Student: The target is a MADS-box domain-containing protein from Mesangiospermae: MGRGKIAIERIDNTTNRQVTFSKRRGGLMKKARELAILCDADLALIVFSSTGRLYDFTSSSGMEAILERYQENPEL

The starting nanobody, numbered sequentially along its chain, is: EVQLVESGGGLVQPGRSLTLSCAASGFISIFSILGWYRQAPGKQRELVAAIVTILTVYADSVKGRFTISRDNAKNSIYLQMNSLRPEDTALYYCAAYRFSTRTWYWGQGTQVTVSS

Backbone model:
Amino acid sequence: MGRGKIAIERIDNTTNRQVTFSKRRGGLMKKARELAILCDADLALIVFSSTGRLYDFTSSSGMEAILERYQENPEL
Amino acid sequence: EVQLVESGGGLVQPGRSLTLSCAASGFISIFSILGWYRQAPGKQRELVAAIVTILTVYADSVKGRFTISRDNAKNSIYLQMNSLRPEDTALYYCAAYRFSTRTWYWGQGTQVTVSS
Repeated sequence: MGRGKIAIERIDNTTNRQVTFSKRRGGLMKKARELAILCDADLALIVFSSTGRLYDFTSSSGMEAILERYQENPEL
Repeated sequence: EVQLVESGGGLVQPGRSLTLSCAASGFISIFSILGWYRQAPGKQRELVAAIVTILTVYADSVKGRFTISRDNAKNSIYLQMNSLRPEDTALYYCAAYRFSTRTWYWGQGTQVTVSS
């Protein structure tokens, strides 16, 4: 039927974890793009997979500009 | 084009330490991500540690044992590896990533072998 609700816990099965990561990462990237466009938000997203593969997204300001603003706030 | 050259690998006994160094042919300050990856025989290359601006990321298997650092003045990246285990045996690659061009730069690798 429809997809059941998943408890938010670490997934132990490696194959299921990889499938879930791929689907959830795709949805996250879509929402980030929508937020940046619809709300004129300035946004950067950086994701490393469990094997270290990098996925990123930035709004029109660009990754370097956003990271410089973040870096200028050293309390973080 | 920036070139990365690793050094410091070798054969060591379990429980010992090694420091890997990576010398860059240009300024490392232009990279937003600097890191170390490793690949054991028959396995996929995996992230060991990375610096993303002021943030550091470590693989779960090395947390508390390995420390990544950088020296912009020397255009160098380091990996301090303590309490080495046989499972750490791999070819270790220095890596750098530039967001503007979405380009990875890789060294040739330095072999670390941990064996009795």

Tutor: Every structure here, and every gain, loss or tie, is computed rather than measured.

Student: The first mutant carries I33W and Y97M. The binder's I33, in CDR1, rests against the target's F48 and L54, while Y97, in CDR3, touches that same L54 and hydrogen-bonds to D56. How does it fare?

Tutor: It ranks far worse than the start, which remains the working design. No reliable binding pose emerges. Tryptophan may crowd the target's strands, or methionine may be a poor replacement for a ring, but the two effects can't be separated.

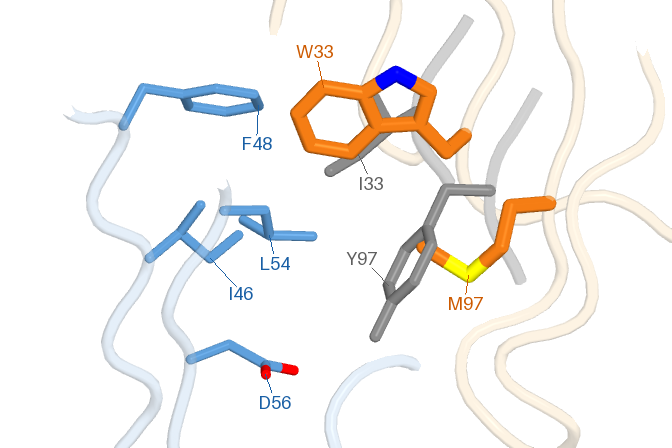
I33W and Y97M beside target residues F48, L54 and D56, with old side chains in gray, new ones in orange and the target's in blue. Only one of the repeated predictions is pictured each time, with dashes for its possible hydrogen bonds; the text follows the consensus of the predictions, so the two can differ.

Student: What about F99I with R102Y, both in CDR3? F99 lies against the target's I46, D56 and M63, and R102 forms a salt bridge with D56.

Tutor: Far worse too, with no dependable placement on the target. A ring and a positive charge leave their positions together, and either loss could matter.

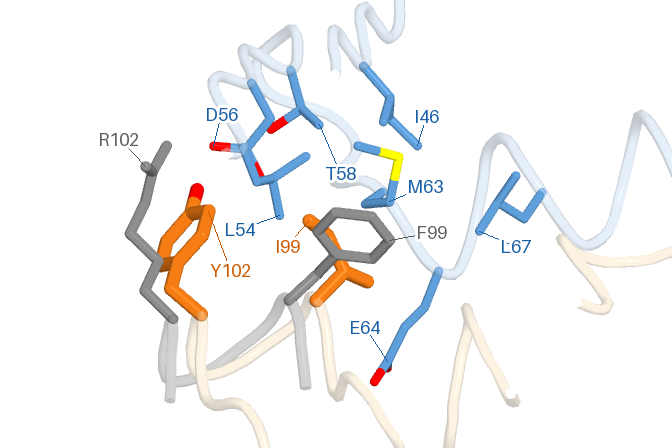
F99I and R102Y near the target's I46, D56 and M63.

Student: And R102Y, again replacing the salt-bridging arginine, paired with V52L? The binder's V52, in CDR2, touches the target's F48.

Tutor: That mutant ranks worse. Its pose is uncertain, so contacts can't tell us whether the longer leucine or the new tyrosine is responsible.

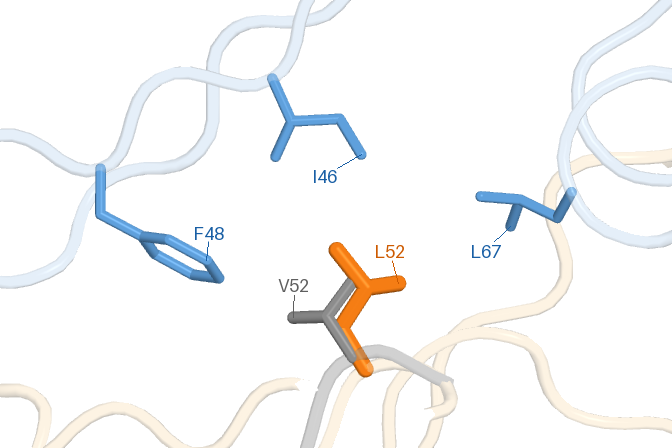
V52L beside the target's I46, F48 and L67.

Student: The binder's I54, in CDR2, leans on Y70 and Q71 at the end of a target helix. What does I54R do?

Tutor: It ranks better and becomes the working design. Arginine hydrogen-bonds to the backbone of the target's Y70, Q71 and N73, and lies against Y70 and P74. Elsewhere, the binder's L55 now touches Y70, while Y97 loses its hydrogen bond to D56. Helix ends often expose backbone carbonyls, which probably suit a long, positively charged hydrogen-bond donor.

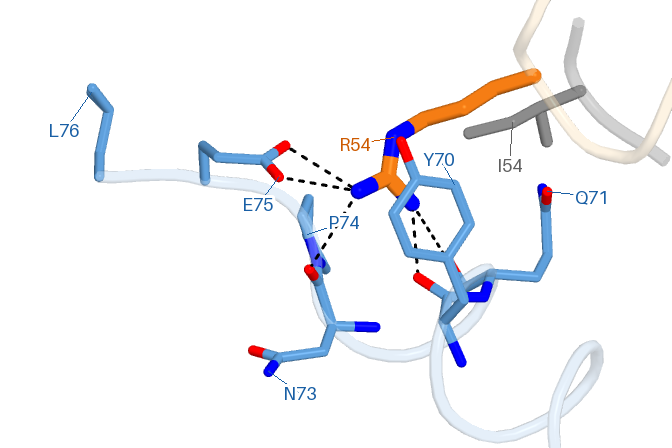
I54R among the target's Y70, Q71, N73 and P74.

Student: Suppose we add T53F and F99W. T53, in CDR2, contacts the target's L67 and Q71, and F99 now reaches L67 as well as I46, D56 and M63.

Tutor: The pair ranks far worse, and no convincing complex is predicted. Both substitutions enlarge residues already against the target, so crowding is plausible.

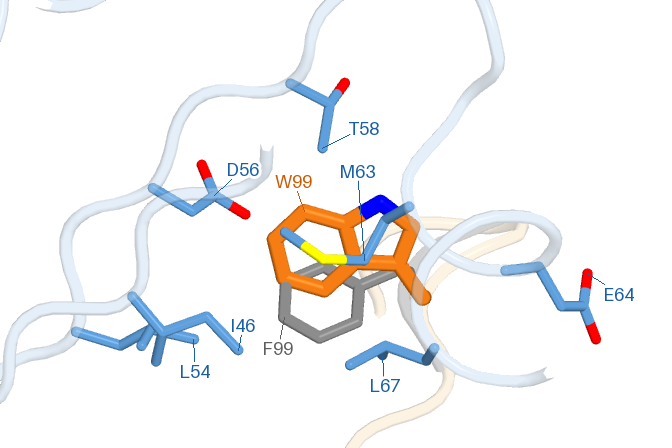
F99W near the target's I46, D56, M63 and L67.

Student: How about R54Y and L55W? The binder's R54 holds the backbone at the helix end, and L55 touches the target's Y70.

Tutor: This one ranks worse. Both new rings contact Y70, tyrosine also meets Q71, and the binder's Y97 regains its bond to D56. Arginine's backbone hydrogen bonds are gone, however, and aromatic packing apparently doesn't make up for them.

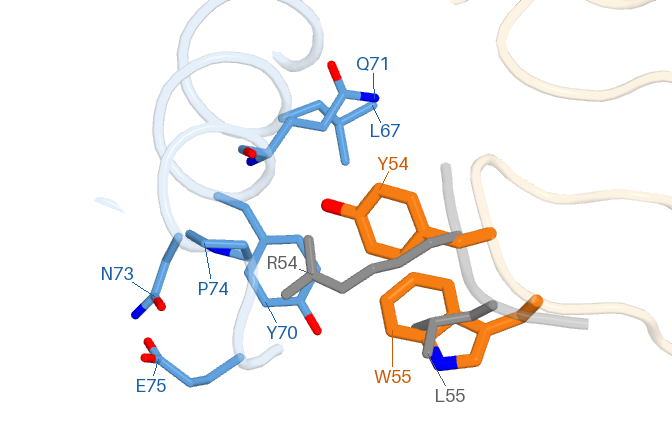
R54Y and L55W beside the target's Y70, Q71 and P74.

Student: In CDR3, Y97 sits against the target's L54, and R98 only grazes E64. What happens with Y97F and R98Y?

Tutor: The mutant ranks better, so both substitutions are carried forward. F97 keeps the L54 contact, while Y98 has no lasting partner on the target. In CDR1, I30 now meets the target's Q71, and F31 meets E64 and L67. Some contacts lapse, including F99 against L67 and the backbone hydrogen bond from the binder's S100 to E64. Y97's hydroxyl, no longer bonded to D56, may be expendable, but neither substitution can be credited alone.

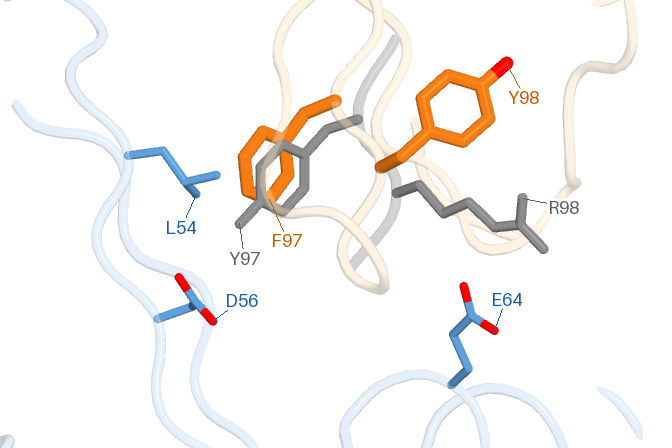
Y97F and R98Y with the target's L54, D56 and E64.

Student: Take T53R with L55G. T53 touches the target's L67, and L55 its Y70.

Tutor: They rank far worse, leaving no trustworthy pose. Arginine may be too large for that spot against the helix, and glycine removes a hydrophobic side chain while possibly loosening CDR2.

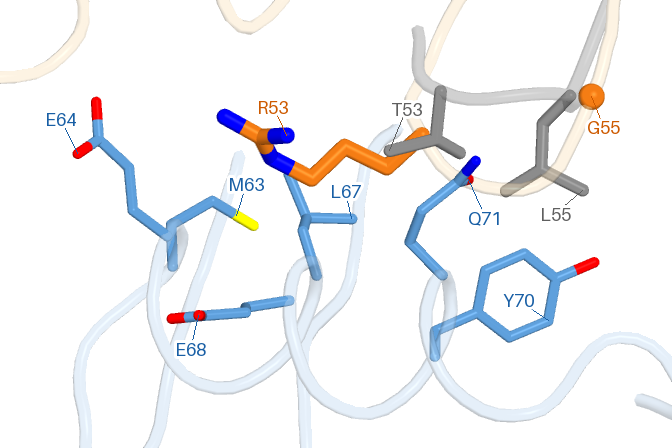
T53R and L55G overlaid on the working design's pose, near the target's L67, Y70 and Q71.

Student: What of F31Y and R102N? F31 lies along the target helix at E64, L67 and E68, and R102 still pairs with D56.

Tutor: It ranks about the same, and the working design is unchanged. Y31 keeps the same neighbors, N102 makes no consistent contact, and the binder's V52 picks up L67. The salt bridge therefore seems dispensable here, unless the other changes offset its loss.

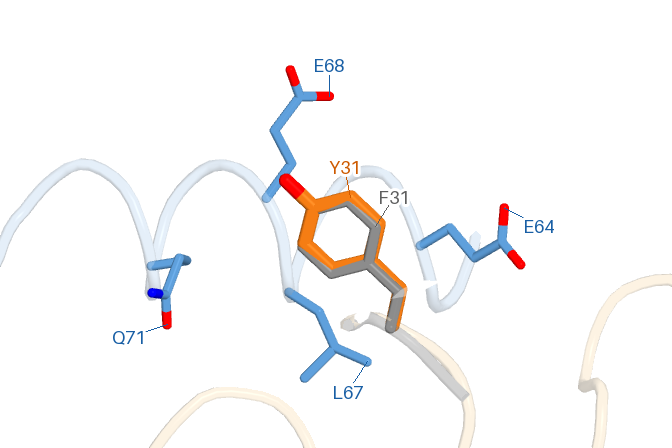
F31Y alongside the target's E64, L67 and E68.

Student: Then R54W with F99A? R54 bonds to the target backbone between Y70 and L76, and F99 covers I46, D56 and M63.

Tutor: The ranking is far worse, and the binder has no well-defined position. Tryptophan probably can't reproduce arginine's hydrogen bonds, and alanine would leave most of the phenyl ring's space empty.

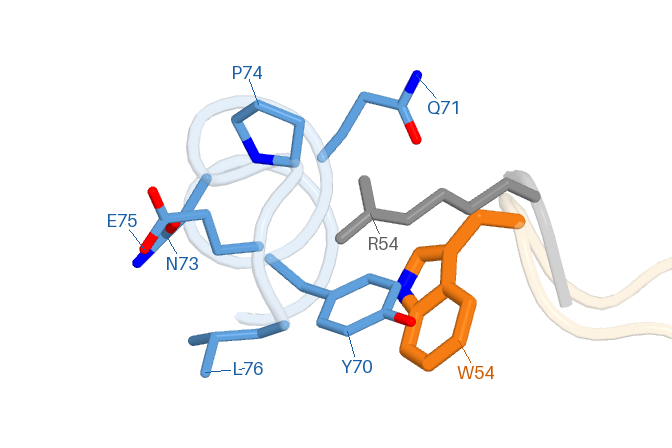
R54W overlaid on the working design's pose, beside the target's Y70, Q71, N73 and P74.

Student: What if R54M alone replaces that backbone-bonding arginine?

Tutor: It ranks worse. Methionine only brushes the target's Q71, and the binder's I30 loses its contact there. This is a clean comparison: methionine is also long and flexible but has no charge or side-chain donors, which suggests that arginine's polar tip is what counts.

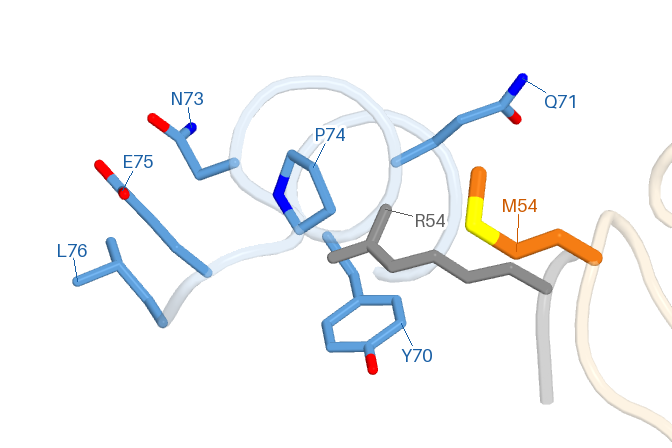
R54M near the target's Y70, Q71, N73 and L76.

Student: And R54H with F99M, changing the same arginine at the helix end and the ring over the target's I46, D56 and M63?

Tutor: That combination ranks far worse, without a credible pose. Histidine can donate hydrogen bonds but may lack the reach, and methionine is hydrophobic but lacks phenylalanine's flat face.

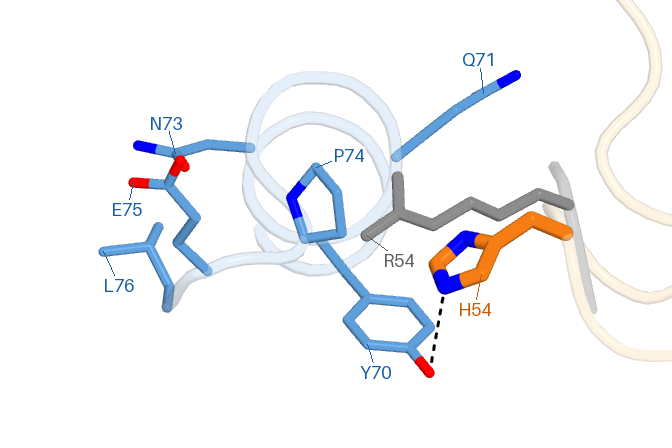
R54H near the target's Y70, Q71, N73 and P74.

Student: Consider F31L and V57W. F31 contacts the target's E64, L67 and E68, and V57, in CDR2, contacts F48.

Tutor: This mutant ranks better and takes over as the working design. L31 keeps the helix contacts, while W57 spans the target's I46 and F48. The binder's framework D60 gains a salt bridge with the target's R10, T53 regains Q71, and F99 regains L67. Wider coverage of the hydrophobic strand by tryptophan is a likely contributor, though leucine may help too.

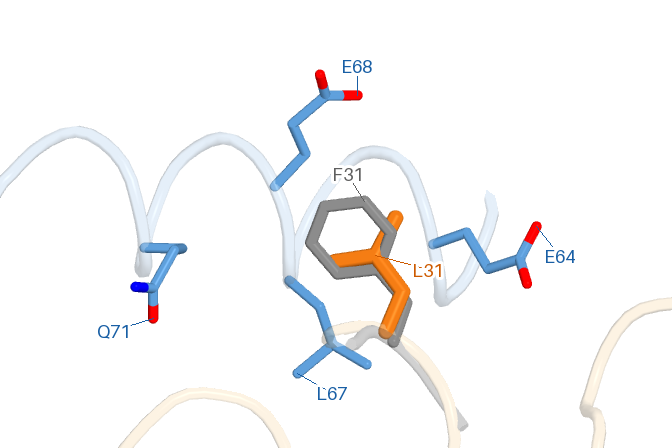
F31L alongside the target's E64, L67 and E68.

Student: How do T53A and L55I compare with that? T53 rests on the target's L67 and Q71, and L55 on Y70.

Tutor: They rank worse. I55 still contacts Y70, but A53 only skims Y70 and Q71. Alanine seems too small to fill threonine's place, although isoleucine's different branching could also cost something.

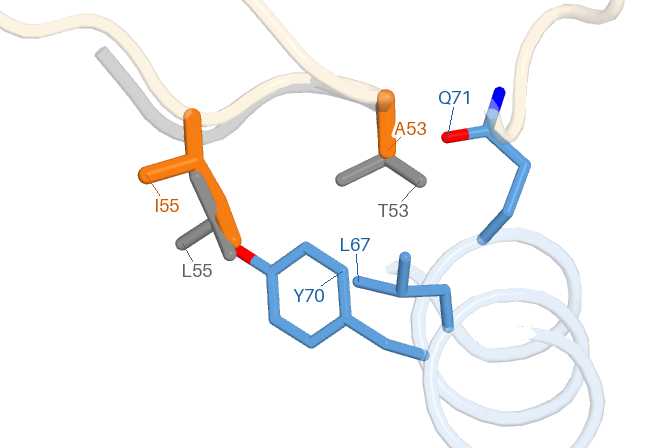
T53A and L55I beside the target's L67, Y70 and Q71.

Student: In CDR1, L31 lies on the target's E64, L67 and E68, and I33 on its F48 and L54. What do L31G and I33L do?

Tutor: The result ranks worse. Glycine hardly reaches the helix, while L33 keeps both strand partners. The binder's framework Y37 loses its packing and hydrogen bond with the target's G52, and contacts shift around the binder's I30 and R54. The missing side chain at 31 may be to blame, or leucine at 33 may alter how the binder sits.

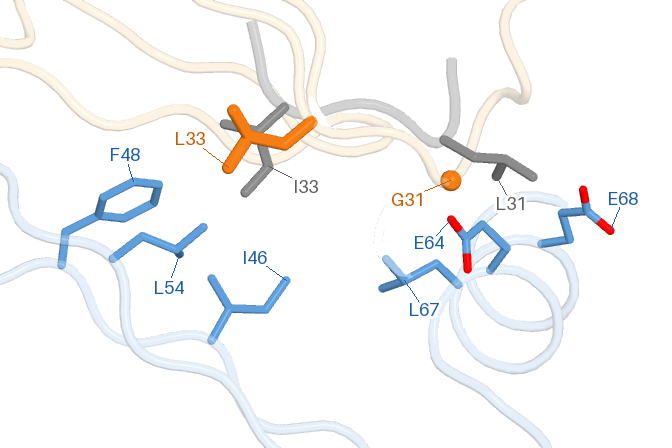
I33L and L31G with the target's F48, L54, E64 and L67.

Student: What about L55I with W57D? L55 touches the target's Y70, and W57 covers I46 and F48.

Tutor: It ranks far worse. I55 stays on Y70, but D57 scarcely meets F48. The binder's D60 loses its salt bridge to R10, and R54 no longer lies against P74. A small, charged side chain is probably a poor match for that hydrophobic strand.

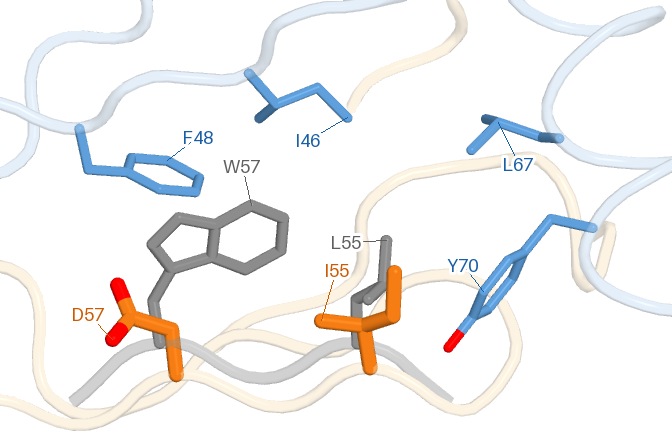
L55I and W57D near the target's I46, F48 and Y70.

Student: And if W57D, at that same strand, comes with I30S? The binder's I30 rests against the target's Q71.

Tutor: That ranks worse than the working design. S30 hydrogen-bonds to Q71, but D57 again makes only glancing contact with F48, and the R10 salt bridge again disappears. The same losses in both mutants point toward W57D as the cause.

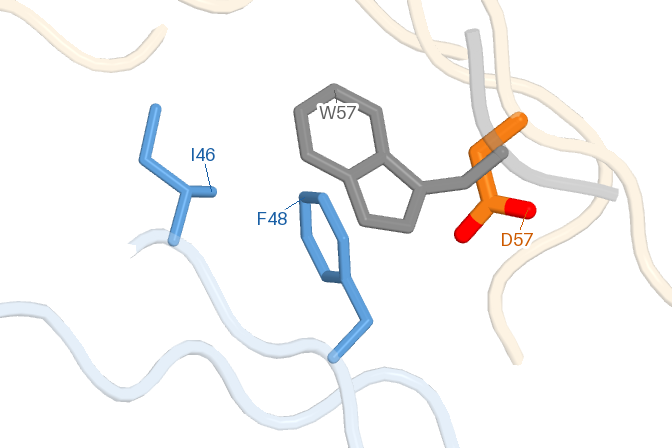
W57D beside the target's I46 and F48.

Student: How does L31K with F99D fare? L31 contacts the target's E64, L67 and E68, and F99 its I46, D56, M63 and L67.

Tutor: Far worse, with no pose firm enough to interpret. Lysine might seem suited to the glutamates, but aspartate would put a negative charge among hydrophobic residues and beside the target's D56. That is a plausible penalty, though neither substitution is tested alone.

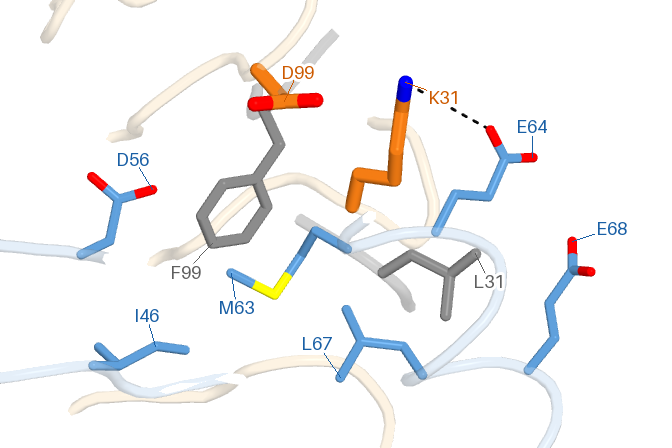
L31K and F99D among the target's I46, D56, M63, E64, L67 and E68.

Student: Which design is best overall?

Tutor: The one carrying F31L, I54R, V57W, Y97F and R98Y. It ranks far better than the start, and its interface is predicted with confidence. Its sequence is: EVQLVESGGGLVQPGRSLTLSCAASGFISILSILGWYRQAPGKQRELVAAIVTRLTWYADSVKGRFTISRDNAKNSIYLQMNSLRPEDTALYYCAAFYFSTRTWYWGQGTQVTVSS

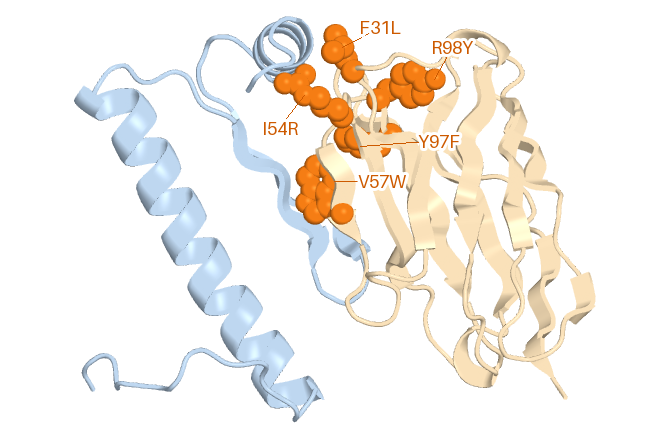
The whole final complex, with the target in pale blue, the binder in pale orange and side chains that differ from the start as orange spheres.

Student: So what does this target want from a binder?

Tutor: The predictions favor hydrophobic cover for the target's strand residues I46, F48 and L54, supplied by the binder's I33, L47, W57, F97 and W104, with F99 bridging from the strands to the helix. Along that helix, they favor leucine or an aromatic ring at binder position 31, a compact threonine at 53 and leucine at 55. The clearest preference is arginine at binder position 54, donating hydrogen bonds to the backbone where the helix ends. Among the salt bridges, the binder's D60 pairs with the target's R10 in the best design, while R102's pairing with D56 looks optional.

The predictions disfavor aspartate at 57 or 99, glycine at 31 or 55, much larger or smaller residues at 53, and giving up R54. Every mutant replacing F99 also ranks far worse. Apart from position 54, these lessons rest on paired substitutions, so they are less certain for any single residue.